# Fitting a nanobody to an acidic, aromatic patch on CutA

Carboxylates are costly to strip of water, yet aromatic rings make their best contacts at close quarters. A binder must cope with both at this site on the CutA divalent cation tolerance homolog from Strongyloidea, where acidic side chains lie among tyrosines and a tryptophan. Every structure and outcome here is a computer prediction, not a laboratory measurement.

Target sequence: ITPQSAIYHLLYFLGLLAMASAARSALTAAGNIRVVYVTAPSKEVAVKIAKAVVERKVAACVNIIPGVTSVYEWQGELHEDPEVVMIIKTREALVEDLHKVVMENHTYDVPAFVSLATDAVSFPYAQWLLEQTGGAKTDTSSGQHSET

Starting nanobody: QVQLVESGGGLVQAGGSLRLSCAASGRDVSNAHMGWFRQAPGKEREFVAAISAIRGRTYYADSVKGRFTISRDNAKNTVYLQMNSLKPEDTAVYYCAAYYSPYSPLEDESKYKYWGQGTQVTVSS

The predicted pose of the binder on its target:
Amino acid sequence: ITPQSAIYHLLYFLGLLAMASAARSALTAAGNIRVVYVTAPSKEVAVKIAKAVVERKVAACVNIIPGVTSVYEWQGELHEDPEVVMIIKTREALVEDLHKVVMENHTYDVPAFVSLATDAVSFPYAQWLLEQTGGAKTDTSSGQHSET
Amino acid sequence: QVQLVESGGGLVQAGGSLRLSCAASGRDVSNAHMGWFRQAPGKEREFVAAISAIRGRTYYADSVKGRFTISRDNAKNTVYLQMNSLKPEDTAVYYCAAYYSPYSPLEDESKYKYWGQGTQVTVSS
Repeated sequence: ITPQSAIYHLLYFLGLLAMASAARSALTAAGNIRVVYVTAPSKEVAVKIAKAVVERKVAACVNIIPGVTSVYEWQGELHEDPEVVMIIKTREALVEDLHKVVMENHTYDVPAFVSLATDAVSFPYAQWLLEQTGGAKTDTSSGQHSET
Repeated sequence: QVQLVESGGGLVQAGGSLRLSCAASGRDVSNAHMGWFRQAPGKEREFVAAISAIRGRTYYADSVKGRFTISRDNAKNTVYLQMNSLKPEDTAVYYCAAYYSPYSPLEDESKYKYWGQGTQVTVSS
């Protein structure tokens, strides 16, 4: 065995380990990614909110699920309302700004807004999500990043 | 039990103003989404204006934007519709309606559970 042959075997083996490692990392730990549950009275309202949050880059994506019946009690009265559910995907740091944009565009006084931590997210999707939300204008007081 | 009583209707010339009142009893208007609807002869009842319970946001039909203003006086347990620059097309019976929920019904007539008897507004040309 020559020294050159040993080097090629080592480099080849390290390459296989890197490829195997990459293949095993199909999912990420997604501590900074949130799924936010929001309800709305109609698809029309939900689409308005969805466009606003995506355009402001405070969310990467919104799924709108029709055919929901919400049952709840309010001030002693039982209600049964048709609604739609919005599933919003964003980063943890933007959840507060997301809430502000949702409330600006929502017709409800007290809509459901529930942020859920994620355990794992597929790596390409997480990467895309972070890219889509990387340019969001945040409501920070320190450093004054608003230029207009 | 919630009762709604409208008042302030009448005859007015085009370009004039009226203020409608909706007095509520049984429950506070501060806890209700309040709406005004109207029905002209031979037509279906249509949305005019609404004010939300908690956030106090106001909403208007396109035909009345800039001319009508909905407001609420919690001390008097009353909701108002200020109608300015009235047109003959505004002639209708005006109804006040209420819904108690965190969810604003806006123009969705079917959500409002409590209704007044109506007050006639007639705008002459």

Numbering runs sequentially along each chain, not by an antibody scheme. Substitutions are always in the nanobody, and each candidate is built from and compared with the incumbent, the best design so far.

At the start, the nanobody's CDR2 loop gathers around target D109. CDR3 lies against target Y72, W74 and Y108, while CDR1 reaches target Q75 and E77.

## CDR3 and its neighbours at the aromatic patch

True or false: with A to G at position 53 and Y to K at position 103, the nanobody is predicted to bind less well than the starting design?

False; predicted binding is far better, and this candidate becomes the incumbent. In CDR2, G53 keeps alanine's backbone hydrogen bond to target D109. In CDR3, K103 rests against target Y72 and Y108 as tyrosine did, but adds salt bridges to target D81 and E83. A greasy stem with a positive tip plausibly suits this mixed surface, though the glycine may also contribute.

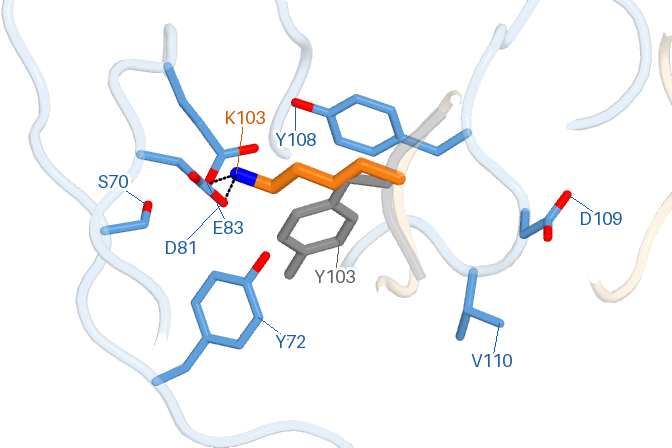
Y to K at position 103 near target Y72, D81, E83 and Y108, with the old side chain gray, the new one orange and target residues blue. Dashes in these pictures mark polar contacts in a single prediction; the text counts only contacts that most of the models share.

Should we expect Y to K at position 100 and P to F at position 102 to leave binding intact, or change it?

Change it, much for the worse: the model no longer places the nanobody reliably. Y100 had leaned on target Q75 and bonded through its backbone to target H79. P102 had nestled against target Y72, W74 and V110, where a rigid phenyl ring may fit poorly.

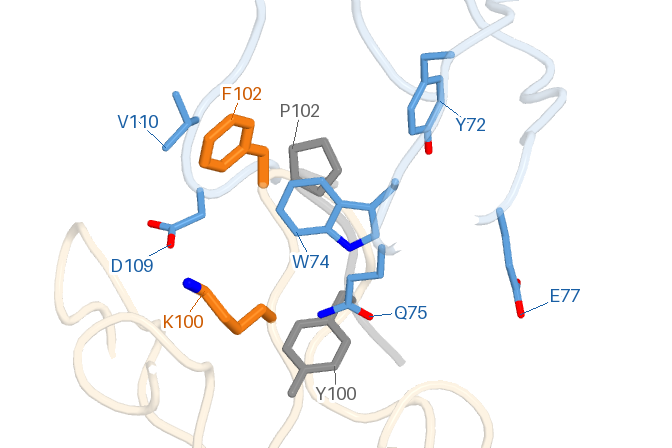
P to F at position 102 and Y to K at position 100, near target Y72, W74, Q75 and E77.

Up, down or flat: where does predicted binding go with R to V at positions 27 and 57, Y to D at position 59 and K to R at position 103?

Sharply down. The valines cannot reproduce the arginines' hydrogen bonds to the backbone of target Q75 and H106, and D59 finds no stable partner. R103 keeps the salt bridge to target E83 but not D81. Losing positive charge and adding an acid probably hurts at this site, so R103 cannot be judged separately.

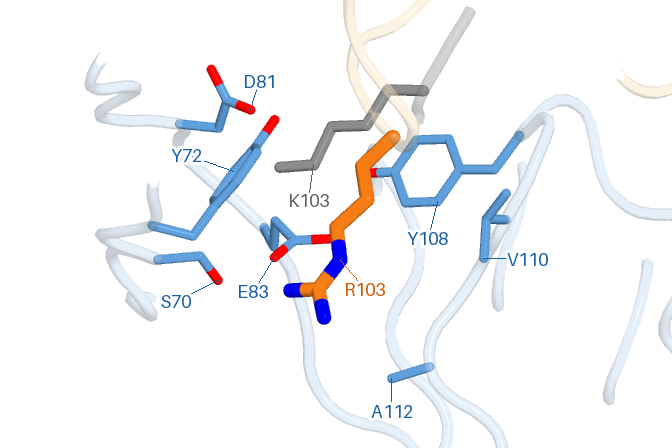
K to R at position 103 near target Y72, D81, E83 and Y108.

Is modelled binding preserved, improved or reduced after S to K at position 52 and P to A at position 102?

Greatly reduced, with no dependable binding arrangement. Lysine complements target D109 in charge, but may be too long to replace serine's close hydrogen bond to it. Alanine also offers the target's aromatic rings less surface than proline.

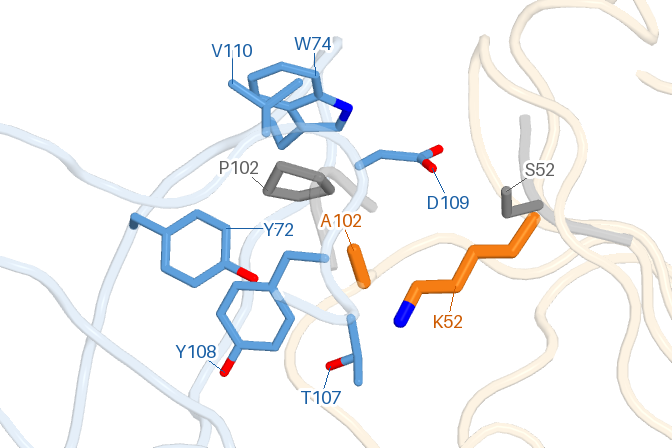
P to A at position 102 and S to K at position 52, laid onto the incumbent's pose near target Y72, W74 and D109.

Is predicted binding lower or higher after S to N at position 52, R to M at position 55, Y to T at position 59 and K to L at position 103?

Much lower, and the docking becomes uncertain. R55 had hydrogen-bonded to the backbone of target M103, H106 and Y108, which methionine's side chain cannot do. Leucine likewise cannot form K103's salt bridges. These losses seem likelier causes than replacing Y59, which only grazed target T107, though disturbing S52 may matter too.

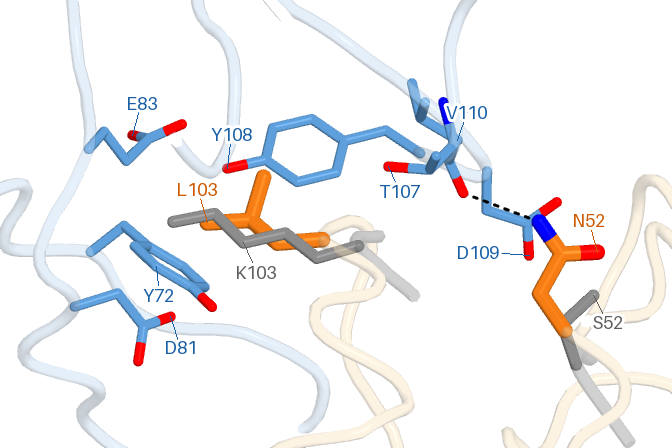
K to L at position 103 and S to N at position 52, near target D81, E83 and D109.

Do S to M at position 101 and P to V at position 102 make a better or a worse binder in the model?

A far worse one, without a settled position on the target. S101 had only brushed the surface, while P102's backbone bonded to target D109 and V110. Added bulk at 101 or branching at 102 might distort that stretch of CDR3.

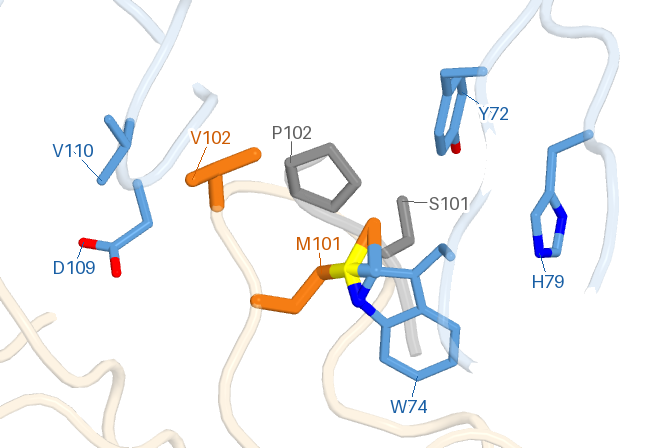
P to V at position 102 and S to M at position 101, near target Y72, W74, H79 and V110.

## CDR1, CDR3 and the target's strands

True or false: with D to N at position 28, N to T at position 31, Y to R at position 100 and P to R at position 102, predicted binding falls below the incumbent's?

False; it is predicted to improve, and all four substitutions carry forward. In CDR1, N28 gains contact with target Q75, and T31 retains the hydrogen bond to it. R100 forms a salt bridge with target E77. R102 preserves proline's backbone bonds and its packing against target Y72 and W74, while adding a salt bridge to target E83 and a hydrogen bond to Y72. Better charge matching is a reasonable explanation, but no substitution earns the credit alone.

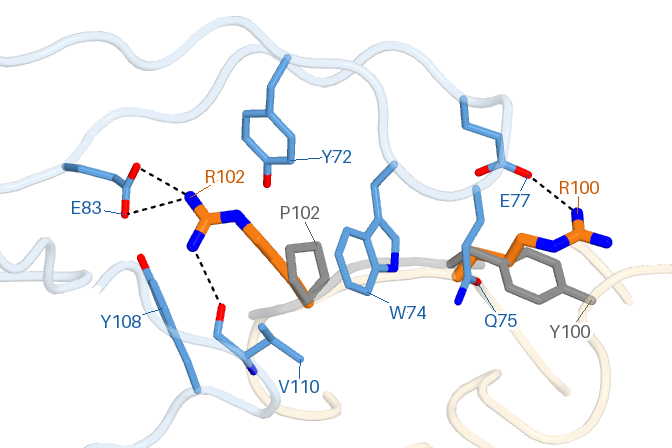
P to R at position 102 and Y to R at position 100, near target Y72, W74, E77 and E83.

Should we expect S to F at position 104 and Y to H at position 114 to change binding?

Yes, the prediction is much worse. F104 merely skims target T107, as serine did, so its bulk buys no real packing. H114 loses tyrosine's hydrogen bond to target E77, perhaps because it is too short.

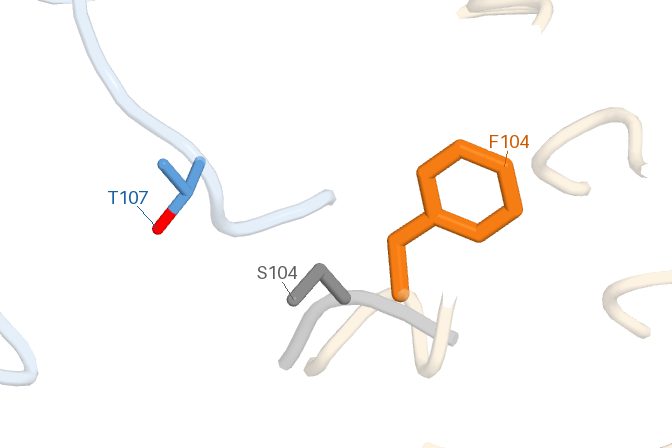
S to F at position 104 beside target T107.

Does computed binding go up, go down or stay flat with N to D at position 28, H to I at position 33, I to Y at position 54 and K to Y at position 103?

It goes far down. I33 and Y54 both give up packing against target D109, and Y103 trades the salt bridge to target D81 for a hydrogen bond. D28 still touches target Q75 but restores a negative charge. Poorer charge matching and a looser grip on D109 could both contribute.

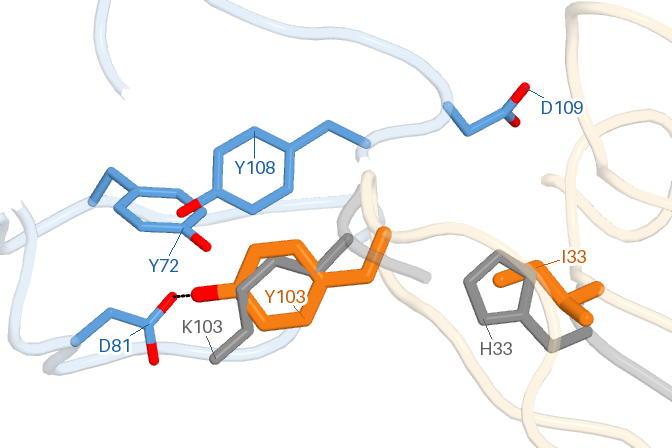
K to Y at position 103 and H to I at position 33, near target D81, Y108 and D109.

Is predicted binding preserved, improved or reduced after I to Y at position 54, G to N at position 56, R to V at position 100 and R to Y at position 102?

Heavily reduced; the model cannot settle on a complex. Neither replacement for arginine can form the salt bridges to target E77 and E83. Tyrosines at 54 and 102 may also crowd target W74, which both earlier side chains touched.

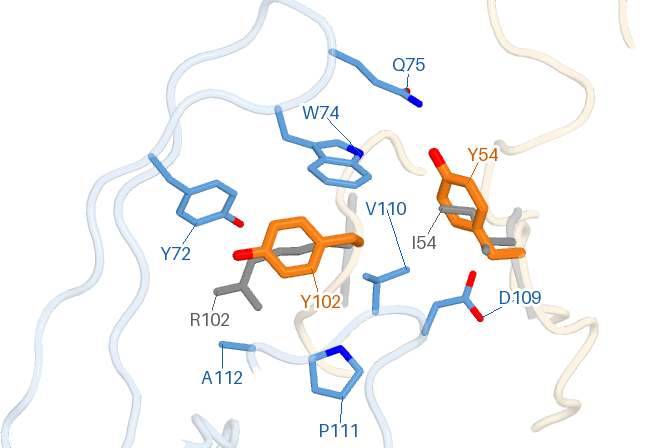
R to Y at position 102 and I to Y at position 54, near target Y72, W74, D109 and V110.

## Around the target's T107 loop and nearby acids

Is modelled binding lower or higher after R to H at position 57 and R to M at position 102?

Neither; it is essentially the same, and the incumbent stays. H57 bonds to the backbone of target T107 instead of M103 and H106. M102 keeps the aromatic packing and backbone bonds, while the nanobody's K103 takes over the salt bridge to target E83. This suggests that position 102 can do without a charge, at least when a neighbour supplies one.

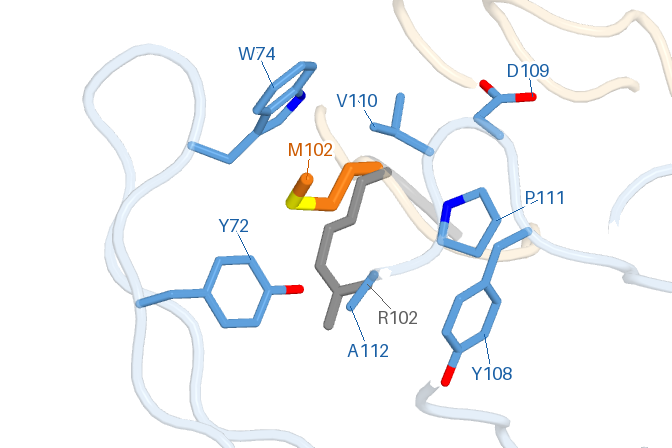
R to M at position 102 near target Y72, W74 and V110.

Would S to T at position 52 and R to K at position 100 give a better or a worse predicted binder?

A much worse one, conservative as both look. T52 still hydrogen-bonds to target D109, but the nanobody's R55 loses its bond to the backbone of target H106. K100 touches target E77 without forming a salt bridge, so charge alone seems insufficient here. These modest contact changes do not fully explain so large a drop.

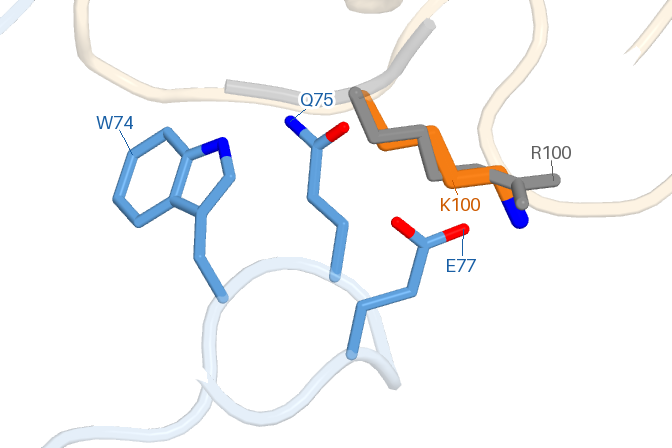
R to K at position 100 near target W74, Q75 and E77.

True or false: with K to R at position 103 and S to N at position 104, the nanobody is expected to bind less well than the incumbent?

False; it is expected to bind better and becomes the new incumbent. R103 retains the salt bridge to target D81, adding a hydrogen bond to target Y108 and a backbone bond to target D109. N104 packs against and hydrogen-bonds to target T107, which serine hardly reached. Either or both may account for the gain. Arginine's earlier poor showing at 103 may therefore reflect the substitutions that accompanied it.

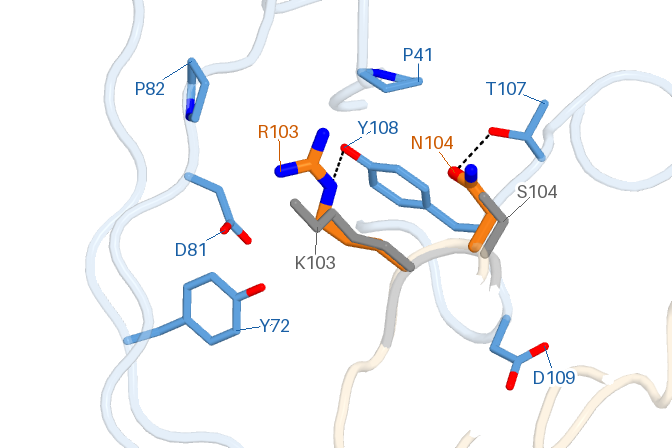
K to R at position 103 and S to N at position 104, near target D81, T107 and Y108.

Should we expect R to Y at position 100 and S to W at position 101 to leave binding intact?

No, it is predicted to weaken. W101 gains packing and hydrogen bonds with target H79 and D81, but Y100 forfeits the salt bridge to target E77. The nanobody's I54 also slips off target W74, and its R102 loses the hydrogen bond to target Y72. The new contacts apparently do not repay these losses.

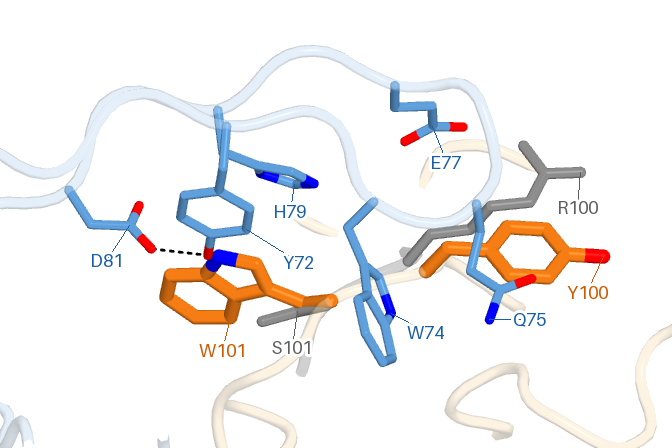
R to Y at position 100 and S to W at position 101, near target Q75, E77, H79 and D81.

## Where CDR2 and CDR3 meet the target

Up, down or flat: how does predicted binding respond to R to N at position 27, I to L at position 54, R to K at position 55 and R to Y at position 103?

Steeply down, with no trustworthy placement. R27 had no lasting contact, but I54 had fitted against target W74 and D109. Lysine may be unable to copy R55's spread of hydrogen bonds to the target backbone, and tyrosine cannot form a salt bridge with target D81.

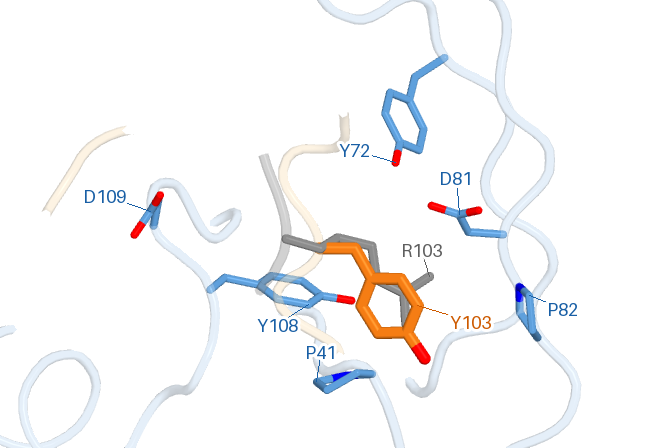
R to Y at position 103 near target Y72, D81 and Y108.

Is computed binding preserved, improved or reduced after H to N at position 33, G to K at position 53, R to Q at position 103 and Y to Q at position 114?

Strongly reduced, and the complex is again ill-defined. H33 and G53 both adjoined target D109, where a long lysine may lack room. The glutamines remove the charge facing target D81 and the hydroxyl that reached target E77.

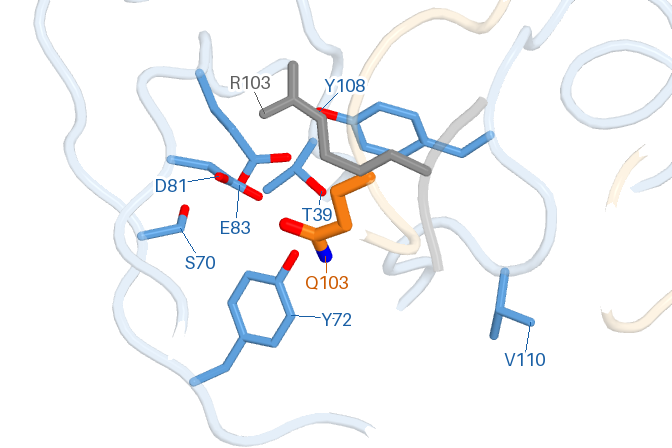
R to Q at position 103 near target Y72, D81, E83 and Y108.

Is predicted binding lower or higher after R to N at position 102 and Y to P at position 114?

Far lower, with no convincing docked structure. Short, polar asparagine is probably a poor match for the rings of target Y72 and W74. Proline cannot hydrogen-bond to target E77 and may bend the base of CDR3.

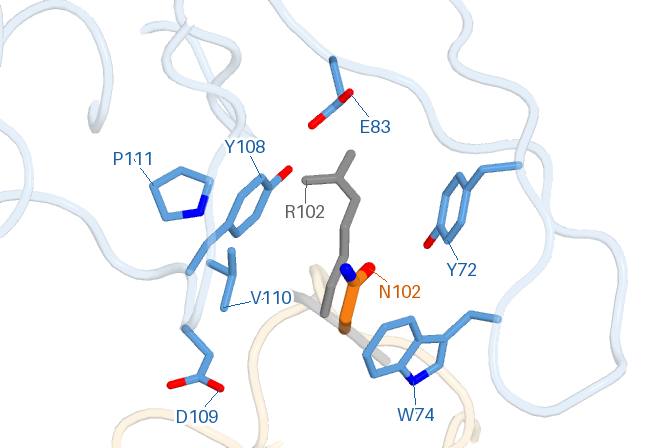
R to N at position 102 near target Y72, W74 and E83.

## What this target wants from a binder

The best design overall is the incumbent carrying N28, T31, G53, R100, R102, R103 and N104. It is predicted to bind far better than the start, with a confidently modelled interface.

Its sequence: QVQLVESGGGLVQAGGSLRLSCAASGRNVSTAHMGWFRQAPGKEREFVAAISGIRGRTYYADSVKGRFTISRDNAKNTVYLQMNSLKPEDTAVYYCAAYRSRRNPLEDESKYKYWGQGTQVTVSS

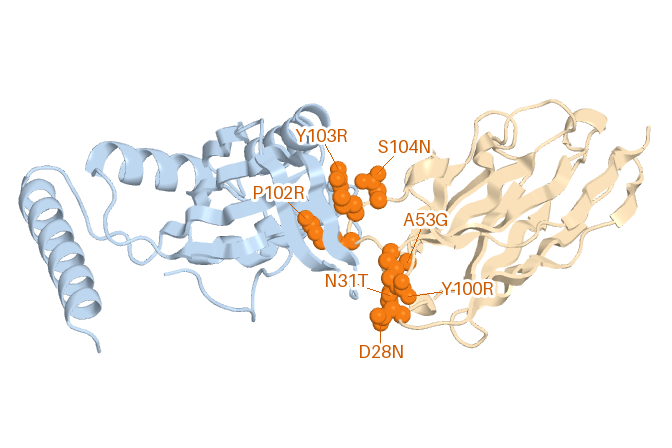
The whole final complex, with the target pale blue, the nanobody pale orange and side chains that differ from the start as orange spheres.

The predictions favor positive CDR3 side chains facing the target's acids: arginine at 100 for E77, and arginine or lysine at 103 for D81. Position 102 favors nonaromatic packing against target Y72 and W74, with its backbone bonded to target D109 and V110. Proline and methionine can do this, and arginine also reaches target E83.

Around target D109, the predictions favor keeping the nanobody's H33, a small S52 and G53, I54, and an R55 that bonds to the target backbone. At the edges, they favor polar partners: N28 and T31 for target Q75, N104 for target T107 and Y114 for target E77.

They disfavor enlarging positions 52 and 101, putting aromatic or short side chains at 102, removing the charge at 103, adding acids, and assuming that lysine can replace arginine at 55 or 100. Every candidate combines substitutions, so each preference for a single position remains an inference.